Designing an antibody Fv against a copper chaperone

The binder covers a helical face of a copper chaperone from Gammaproteobacteria, along with the neighboring strand and loops. This surface mixes charged and polar side chains with hydrophobic patches. All structures here are predicted, and every effect on binding is judged from those models rather than measured.

Target sequence: MLFTTTHPITRTMAADIVDAVHQYDPEAIVRAEFAGQNVLIDGDITVAQARAALVQAQCGPVELKDAGVPLHIQGGNTCCGQCS

Starting design: VH: EVQLQESGPSLVKPSQTLSLTCSVTGDSVKRRMWSWIRKFPGNKLEYMGYIWQFDITEYHPSLKSRISITRDTSKNQHYLQLSSVTTEDTATYYCANGGLRYWGEGTLVTVSA VL: DIVLTQSPATLSVTPGDSVSLSCRASQSVSNNLHWYQQKSHESPRLLIKYATQLLSGIPSRFSGSGSGTDFTLSINSVETEDFGMYFCQQDDSSVTTFGGGTKLEIK

The two are predicted to dock like this:
Amino acid sequence: MLFTTTHPITRTMAADIVDAVHQYDPEAIVRAEFAGQNVLIDGDITVAQARAALVQAQCGPVELKDAGVPLHIQGGNTCCGQCS
Amino acid sequence: EVQLQESGPSLVKPSQTLSLTCSVTGDSVKRRMWSWIRKFPGNKLEYMGYIWQFDITEYHPSLKSRISITRDTSKNQHYLQLSSVTTEDTATYYCANGGLRYWGEGTLVTVSA
Amino acid sequence: DIVLTQSPATLSVTPGDSVSLSCRASQSVSNNLHWYQQKSHESPRLLIKYATQLLSGIPSRFSGSGSGTDFTLSINSVETEDFGMYFCQQDDSSVTTFGGGTKLEIK
């Protein structure tokens, strides 16, 4: 699942998102770009549960961009504030 | 309840590599973002960097050439390595989670000839 | 780097006094400002995140206010367990920074 946030993602916000998503699926993969607005969630979690987790993490309004985006990473790295 | 504990040498000679271990209980190192922070004499705190899922790391720009944060999910540990240390690296070193809510007890590392 | 300037450096008070601790940022950090307490021989303890949001388990005598560049931590009726160091921390930029701290000590 790919969501976009209204506000840029901070390090504190990213940690809160991970904590909230992992209440539903402790093995879920969460990727957030610091100073970006994209959150990728992949795991045994419904769209409704993922949206609830993002509300709990105080992300503000979020928009679902893709419900089932597979993880495709050019070069094998995920950006968390070091990549663009 | 999440608990963190730093371990490693308390004395390191200049030019050597400082190596510290953070042991985590009550949570999985695999699932969280994990940070290292240090406190210098005089109460100055410096955020050193973090490690996240898929071994994604980010480091303070002034440390980037000499710092490495790694993890071993089978041991539920994460690690700090700081190469080419000087007396300016004398500090109390803390491990913490990504949100800086859960902190280890801290370990004083002195860099001295 | 964003510089966080805390004042006063030391604040000497009697238990029961109410106090305000200042943190000023060199540029706007929006509400991405967090407050920590560190007592002697202890690790830092997160008190307030996002300038105003009191963490669960923190006494209600603590409160935070401000946005942008000027932030305040207030303690209404200081108790003996409140003495120690207080730090602000920002993560609005890619480089997380801390303030120099305010020492709250018994008069």

Binder residues carry the label VH or VL, and unlabelled residues belong to the target. Numbering runs sequentially along each chain. Each mutant is built on and compared with the incumbent, the best design so far, which at first is the starting design.

Q: What does the framework substitution VL K49R do?

A: The calculation finds little difference, so the incumbent stays. VL K49 forms a salt bridge with D16 on the target helix. Arginine keeps that bridge and also rests against T12, while elsewhere VH M33 meets R11 and the VH K30 salt bridge to E27 is lost. Either positive side chain seems able to serve D16.

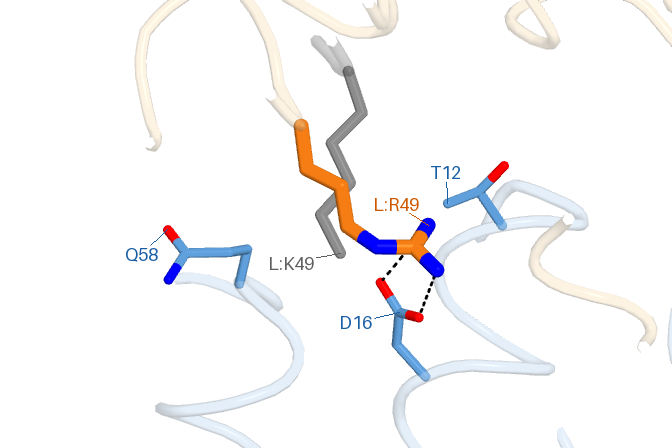
VL K49R near target T12, D16 and Q58, with the old side chain gray, the new one orange and target residues blue. Here and below, any dashes link polar atoms that lie close in one sampled model; the text follows the consensus of the predictions, so the two can differ.

Q: How does VH R31L, in CDR-H1, fare?

A: It is favored by the calculation and becomes the incumbent. The arginine lies against P26 and makes a backbone hydrogen bond to H22, whereas leucine sits against H22 and E27. VH W52 trades V18 for target R31, and both the VH K30 bridge to E27 and the VH Q53 hydrogen bond to A28 disappear. A compact nonpolar side chain may fit this edge better than a long charged one, though the contacts alone do not settle why.

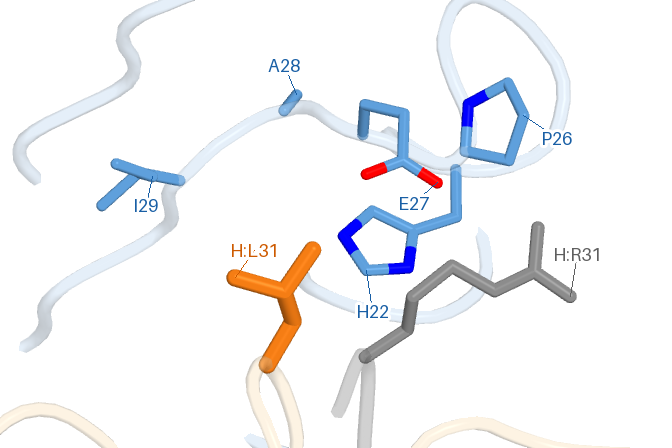
VH R31L beside target H22 and P26 through I29.

Q: What comes of combining VH W52I, VH F54S and VL D92H?

A: The calculation disfavors the mutant, and it is dropped. In CDR-H2, VH W52 lies against target R31, A32 and F34, and VH F54 against target R31 and I73. Their smaller replacements only graze C80 and target R31, respectively, and the binder shifts on the target. VL position 92 brushes T10 either way. Losing aromatic surface is the likely cost, but no substitution is isolated here.

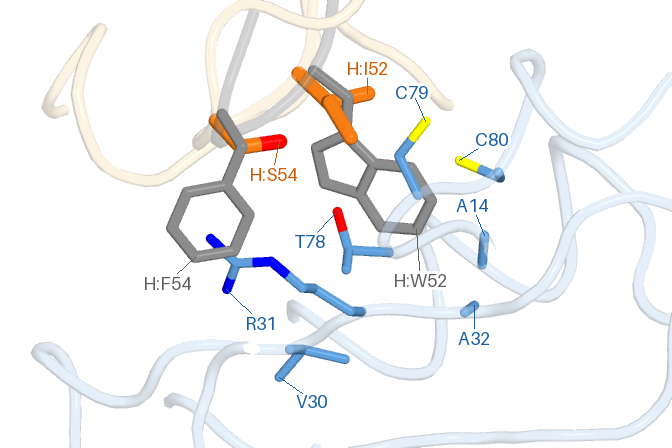
VH W52I and F54S with target A14, V30 through A32 and T78 through C80.

Q: And VH R32Y with VH G99F and VL D91R?

A: This mutant is strongly disfavored, and the model cannot place it reliably on the target. In the incumbent, VH R32 touches V18 and pairs with D19, VH G99 lies just within reach of A15, and VL D91 hydrogen bonds to the side chain and backbone of T12. Removing a charge, adding a ring near the helix and reversing another charge could each contribute.

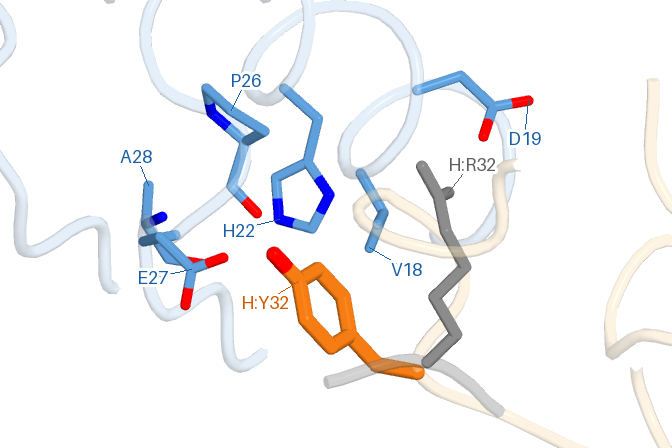
VH R32Y, laid onto the incumbent's pose, near target V18, D19, H22 and P26 through A28.

Q: What happens with VH M33E, VH W52Y and VH G98Y?

A: The calculation strongly disfavors them and yields no trustworthy complex. In the incumbent, VH M33 contacts R11 and F34, VH W52 covers the strand and F34, and VH G98 in CDR-H3 skims R11 and A15. Glutamate may be uncomfortable beside F34, or tyrosine may lack room where glycine sits, but these possibilities cannot be separated.

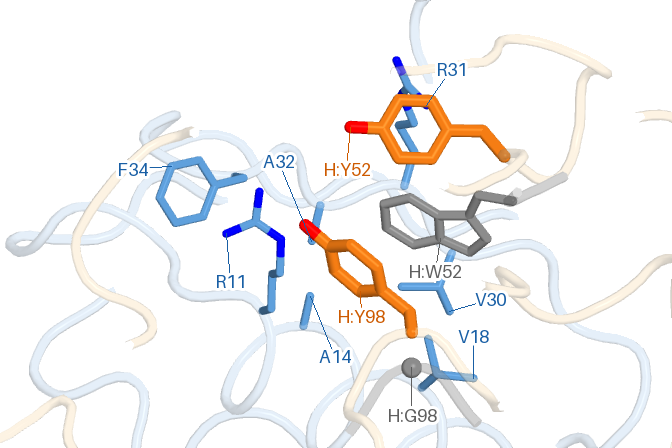
VH W52Y and G98Y with target R11, A14, V18, V30 through A32 and F34.

Q: Where do VH I56V, VL N32Q and VL Q53T lead?

A: Together they are favored, and all three pass into the new incumbent. VL N32 in CDR-L1 rests against T10, and the longer glutamine adds a hydrogen bond to it. VL T53 in CDR-L2 keeps the hydrogen bond to Q58 and also nestles against that residue. VH position 56 goes from faint contact with target R31 to no consistent contact. Elsewhere, VL Y50 gains M13, and VH W52 returns from target R31 to V18. A closer VL fit is a plausible explanation, though the credit belongs to the group.

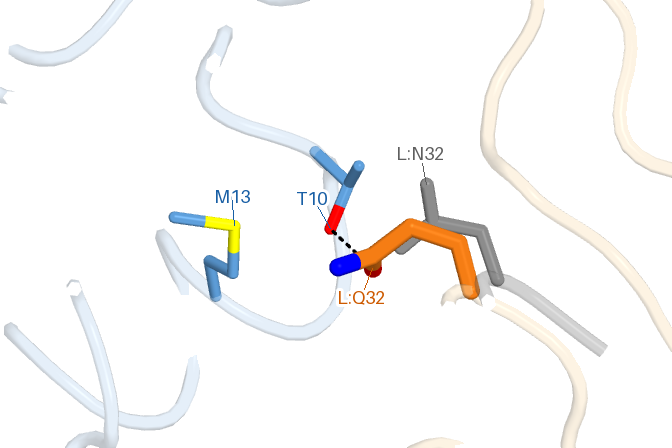
VL N32Q beside target T10 and M13.

Q: Does VL D92M, in CDR-L3, change anything?

A: The calculation is essentially indifferent, and the aspartate is retained. Both side chains make only glancing contact with T10. Exchanging a charge for a nonpolar group probably matters little because this position is hardly engaged.

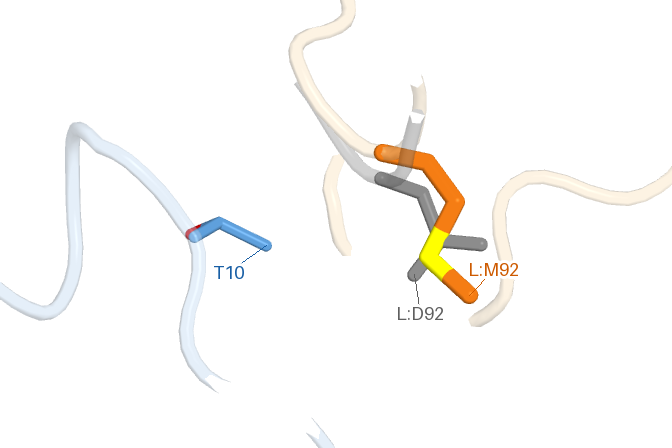
VL D92M near target T10.

Q: What about VL D91S, one position along?

A: This single substitution is strongly disfavored by the calculation, which no longer finds a dependable binding arrangement. The incumbent keeps VL D91, whose carboxylate is well suited to accepting hydrogen bonds from the hydroxyl and backbone of T12. Serine is shorter and neutral, and presumably cannot reproduce that grip. With nothing else changed, the result marks VL D91 as an anchor of the modelled interface.

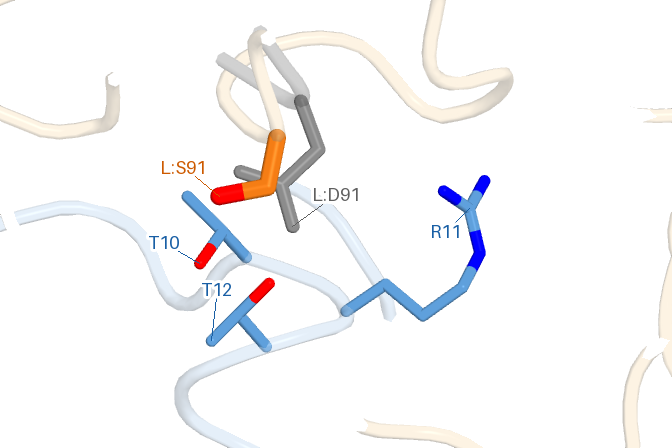
VL D91S, laid onto the incumbent's pose, with target T10, R11 and T12.

Q: How do VH L31F, VH R32N and VH Q53E perform together?

A: They come out about level with the incumbent and are not adopted. Phenylalanine lies against E27 as leucine does. Asparagine gives up the salt bridge to D19 and only skims V18 and H22, while glutamate loses the hydrogen bond from VH Q53 to the V30 backbone. These polar contacts therefore look dispensable in this combination, although hidden gains could be offsetting losses.

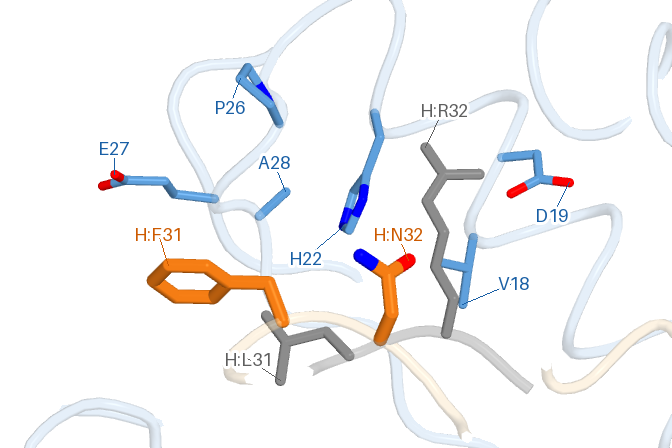
VH L31F and R32N with target V18, D19, H22 and P26 through A28.

Q: What is the effect of VH Y50F, VL Y50D and VL S93N?

A: The calculation disfavors this mutant by a wide margin. VL Y50 spreads over T12, M13 and Q58 and hydrogen bonds to D16, whereas aspartate retains only a faint touch on Q58. VL H34 also loses T12. VH F50 keeps R11 and adds F34, and VL position 93 has no lasting contact in either form. New hydrogen bonds from VH N97 to D19 and VL K49 to A57 do not compensate. VL Y50D is the leading suspect, since it removes a ring and puts negative charge near D16, but it is not tested alone.

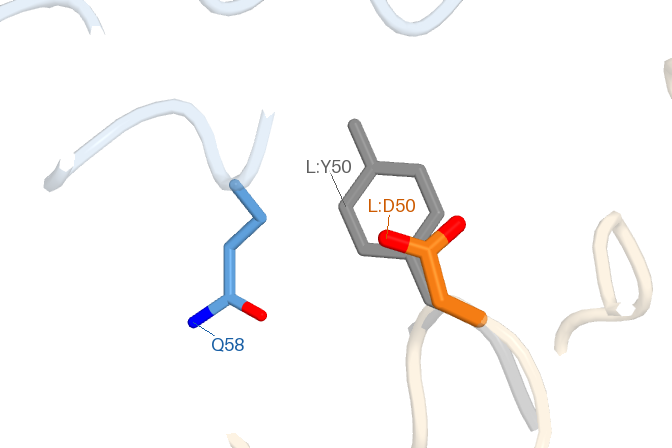
VL Y50D and target Q58, with the incumbent laid onto the mutant's pose.

Q: What does VH R32K do by itself?

A: Lysine is favored and joins the incumbent. It preserves the arginine's salt bridge with D19 and contact with H22, and adds contact with V18. Its slimmer tip may settle more easily along the helix. The gain comes even though VH D27 now lies close to the like charge of D19.

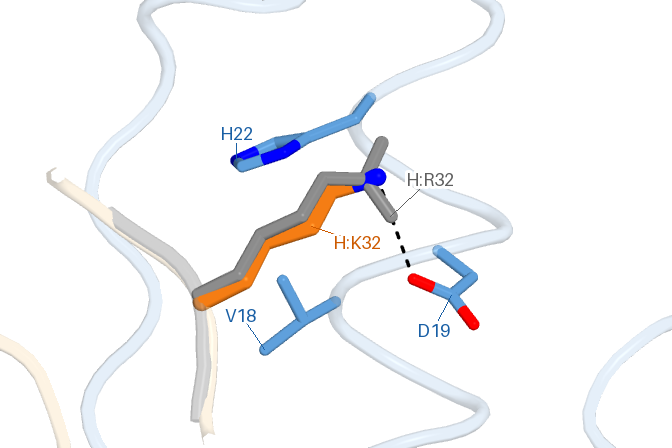
VH R32K beside target V18, D19 and H22.

Q: How do VH L31R, VH F54L and VL D91A compare?

A: They are strongly disfavored, with no reliable placement of the binder. In the incumbent, VH L31 contacts E27, VH F54 contacts I29, and VL D91 now pairs with R11 as well as holding T12. Alanine can make neither polar interaction. Given the serine result, that could be enough to explain the outcome, although the other substitutions may add to it.

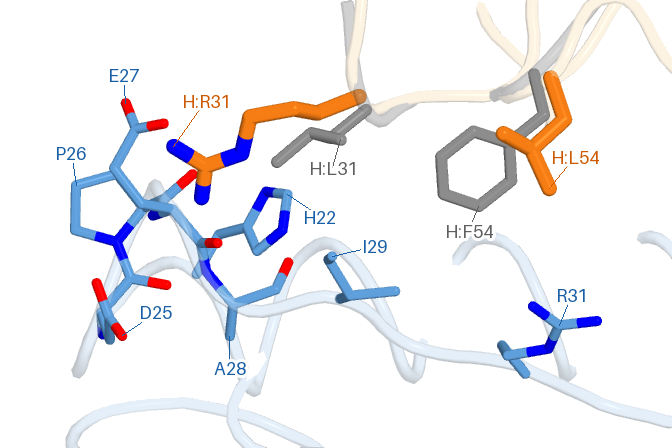
VH L31R and F54L, laid onto the incumbent's pose, near target H22, D25 through I29 and R31.

Q: What does VL K49R do in the present incumbent?

A: Once again the calculation shows no clear preference, and lysine stays. Arginine maintains the D16 bridge and adds T12. Across the interface, VH W52 gains G81, VH Q53 and F54 gain C80, and VH F54 leaves I29. Extra contacts do not necessarily improve predicted binding.

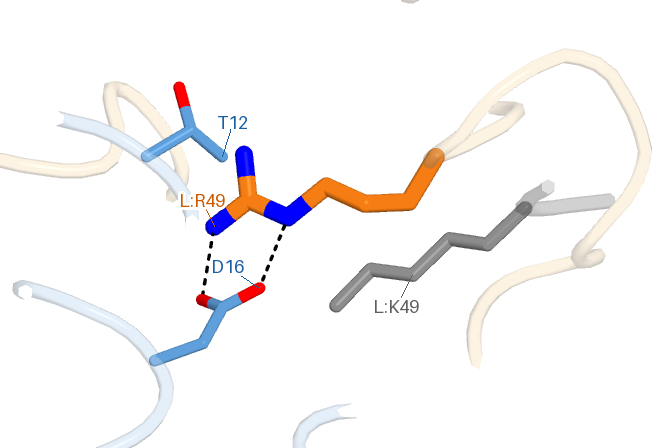
VL K49R with target T12 and D16.

Q: What happens when VH F54L is made alone?

A: The calculation disfavors it, so phenylalanine is kept. The ring lies against I29, whereas leucine just brushes target R31. VL T53 also loses its close fit against Q58. Because the preceding mutant loses I29 without penalty, what matters may be the ring's ability to reach nearby target surface more than any particular partner.

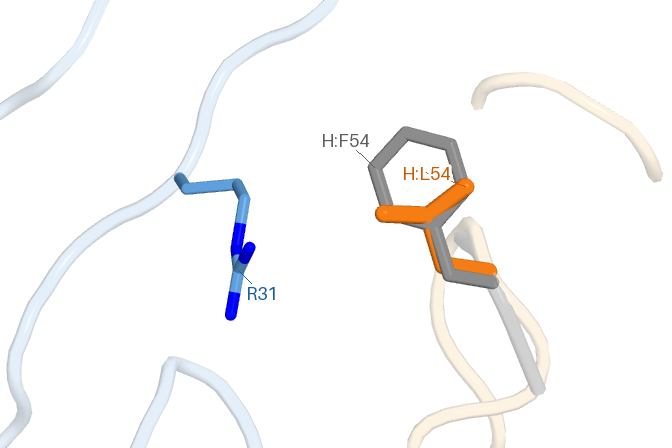
VH F54L and target R31, with the incumbent laid onto the mutant's pose.

Q: How does the combination VH K32Y, VH Y50L and VH G98S fare?

A: It is disfavored, and the incumbent stands. Tyrosine keeps V18 and H22 and hydrogen bonds to the latter, but gives up the D19 bridge. Leucine still contacts R11 and F34. Serine loses the backbone hydrogen bond from VH G98 to R11 and only grazes A15. VH M33 moves from R11 to A14 and A15, and VH W52 from V18 to target R31. A looser hold on R11 may contribute, but no single substitution can be blamed.

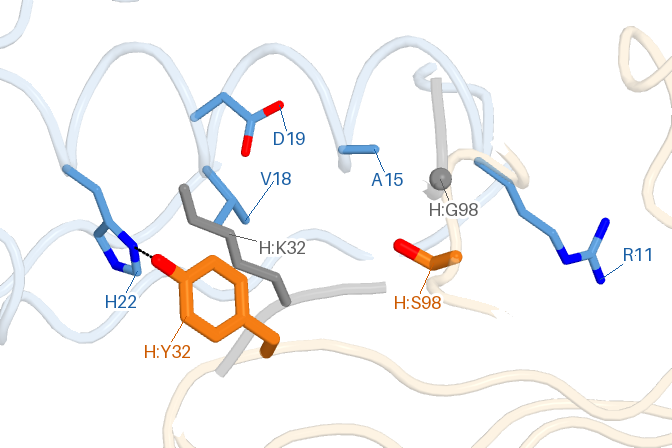
VH K32Y and G98S with target R11, A15, V18, D19 and H22.

The best design overall carries VH R31L, R32K and I56V with VL N32Q and Q53T. The calculation favors it by a large margin over the start and models its interface with confidence.

Final design: VH: EVQLQESGPSLVKPSQTLSLTCSVTGDSVKLKMWSWIRKFPGNKLEYMGYIWQFDVTEYHPSLKSRISITRDTSKNQHYLQLSSVTTEDTATYYCANGGLRYWGEGTLVTVSA VL: DIVLTQSPATLSVTPGDSVSLSCRASQSVSNQLHWYQQKSHESPRLLIKYATTLLSGIPSRFSGSGSGTDFTLSINSVETEDFGMYFCQQDDSSVTTFGGGTKLEIK

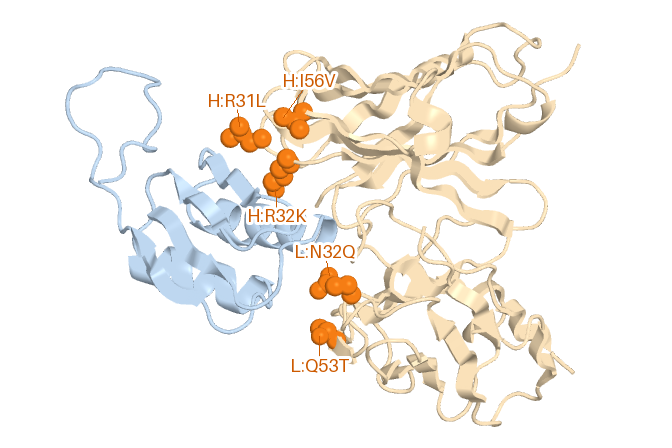
The final complex, with the target pale blue, the binder pale orange and side chains that differ from the start shown as orange spheres.

The predictions favor a binder centered on R11 and T12. Aspartate at VL 91 engages both, while VH M33, Y47, Y50, G98 and L100 and VL T96 surround R11. Beside this anchor, D16 is served by lysine or arginine at VL 49 and by tyrosine at VL 50, which also covers T12, M13 and Q58. Glutamine at VL 32 and threonine at VL 53, favored as part of a group, supply hydrogen bonds to T10 and Q58.

On the VH side, the models prefer leucine to arginine at 31, beside E27, and lysine to arginine at 32, beside V18, D19 and H22. They favor phenylalanine at 54 near the strand, and retain tryptophan at 52 over A14, V18 and F34. VL 92 has more freedom. Above all, the predictions argue against replacing VL D91, and also against shrinking VH F54. On the weaker evidence of combined substitutions, they discourage shrinking VH W52, placing an acid at VL 50 or enlarging the CDR-H3 glycines.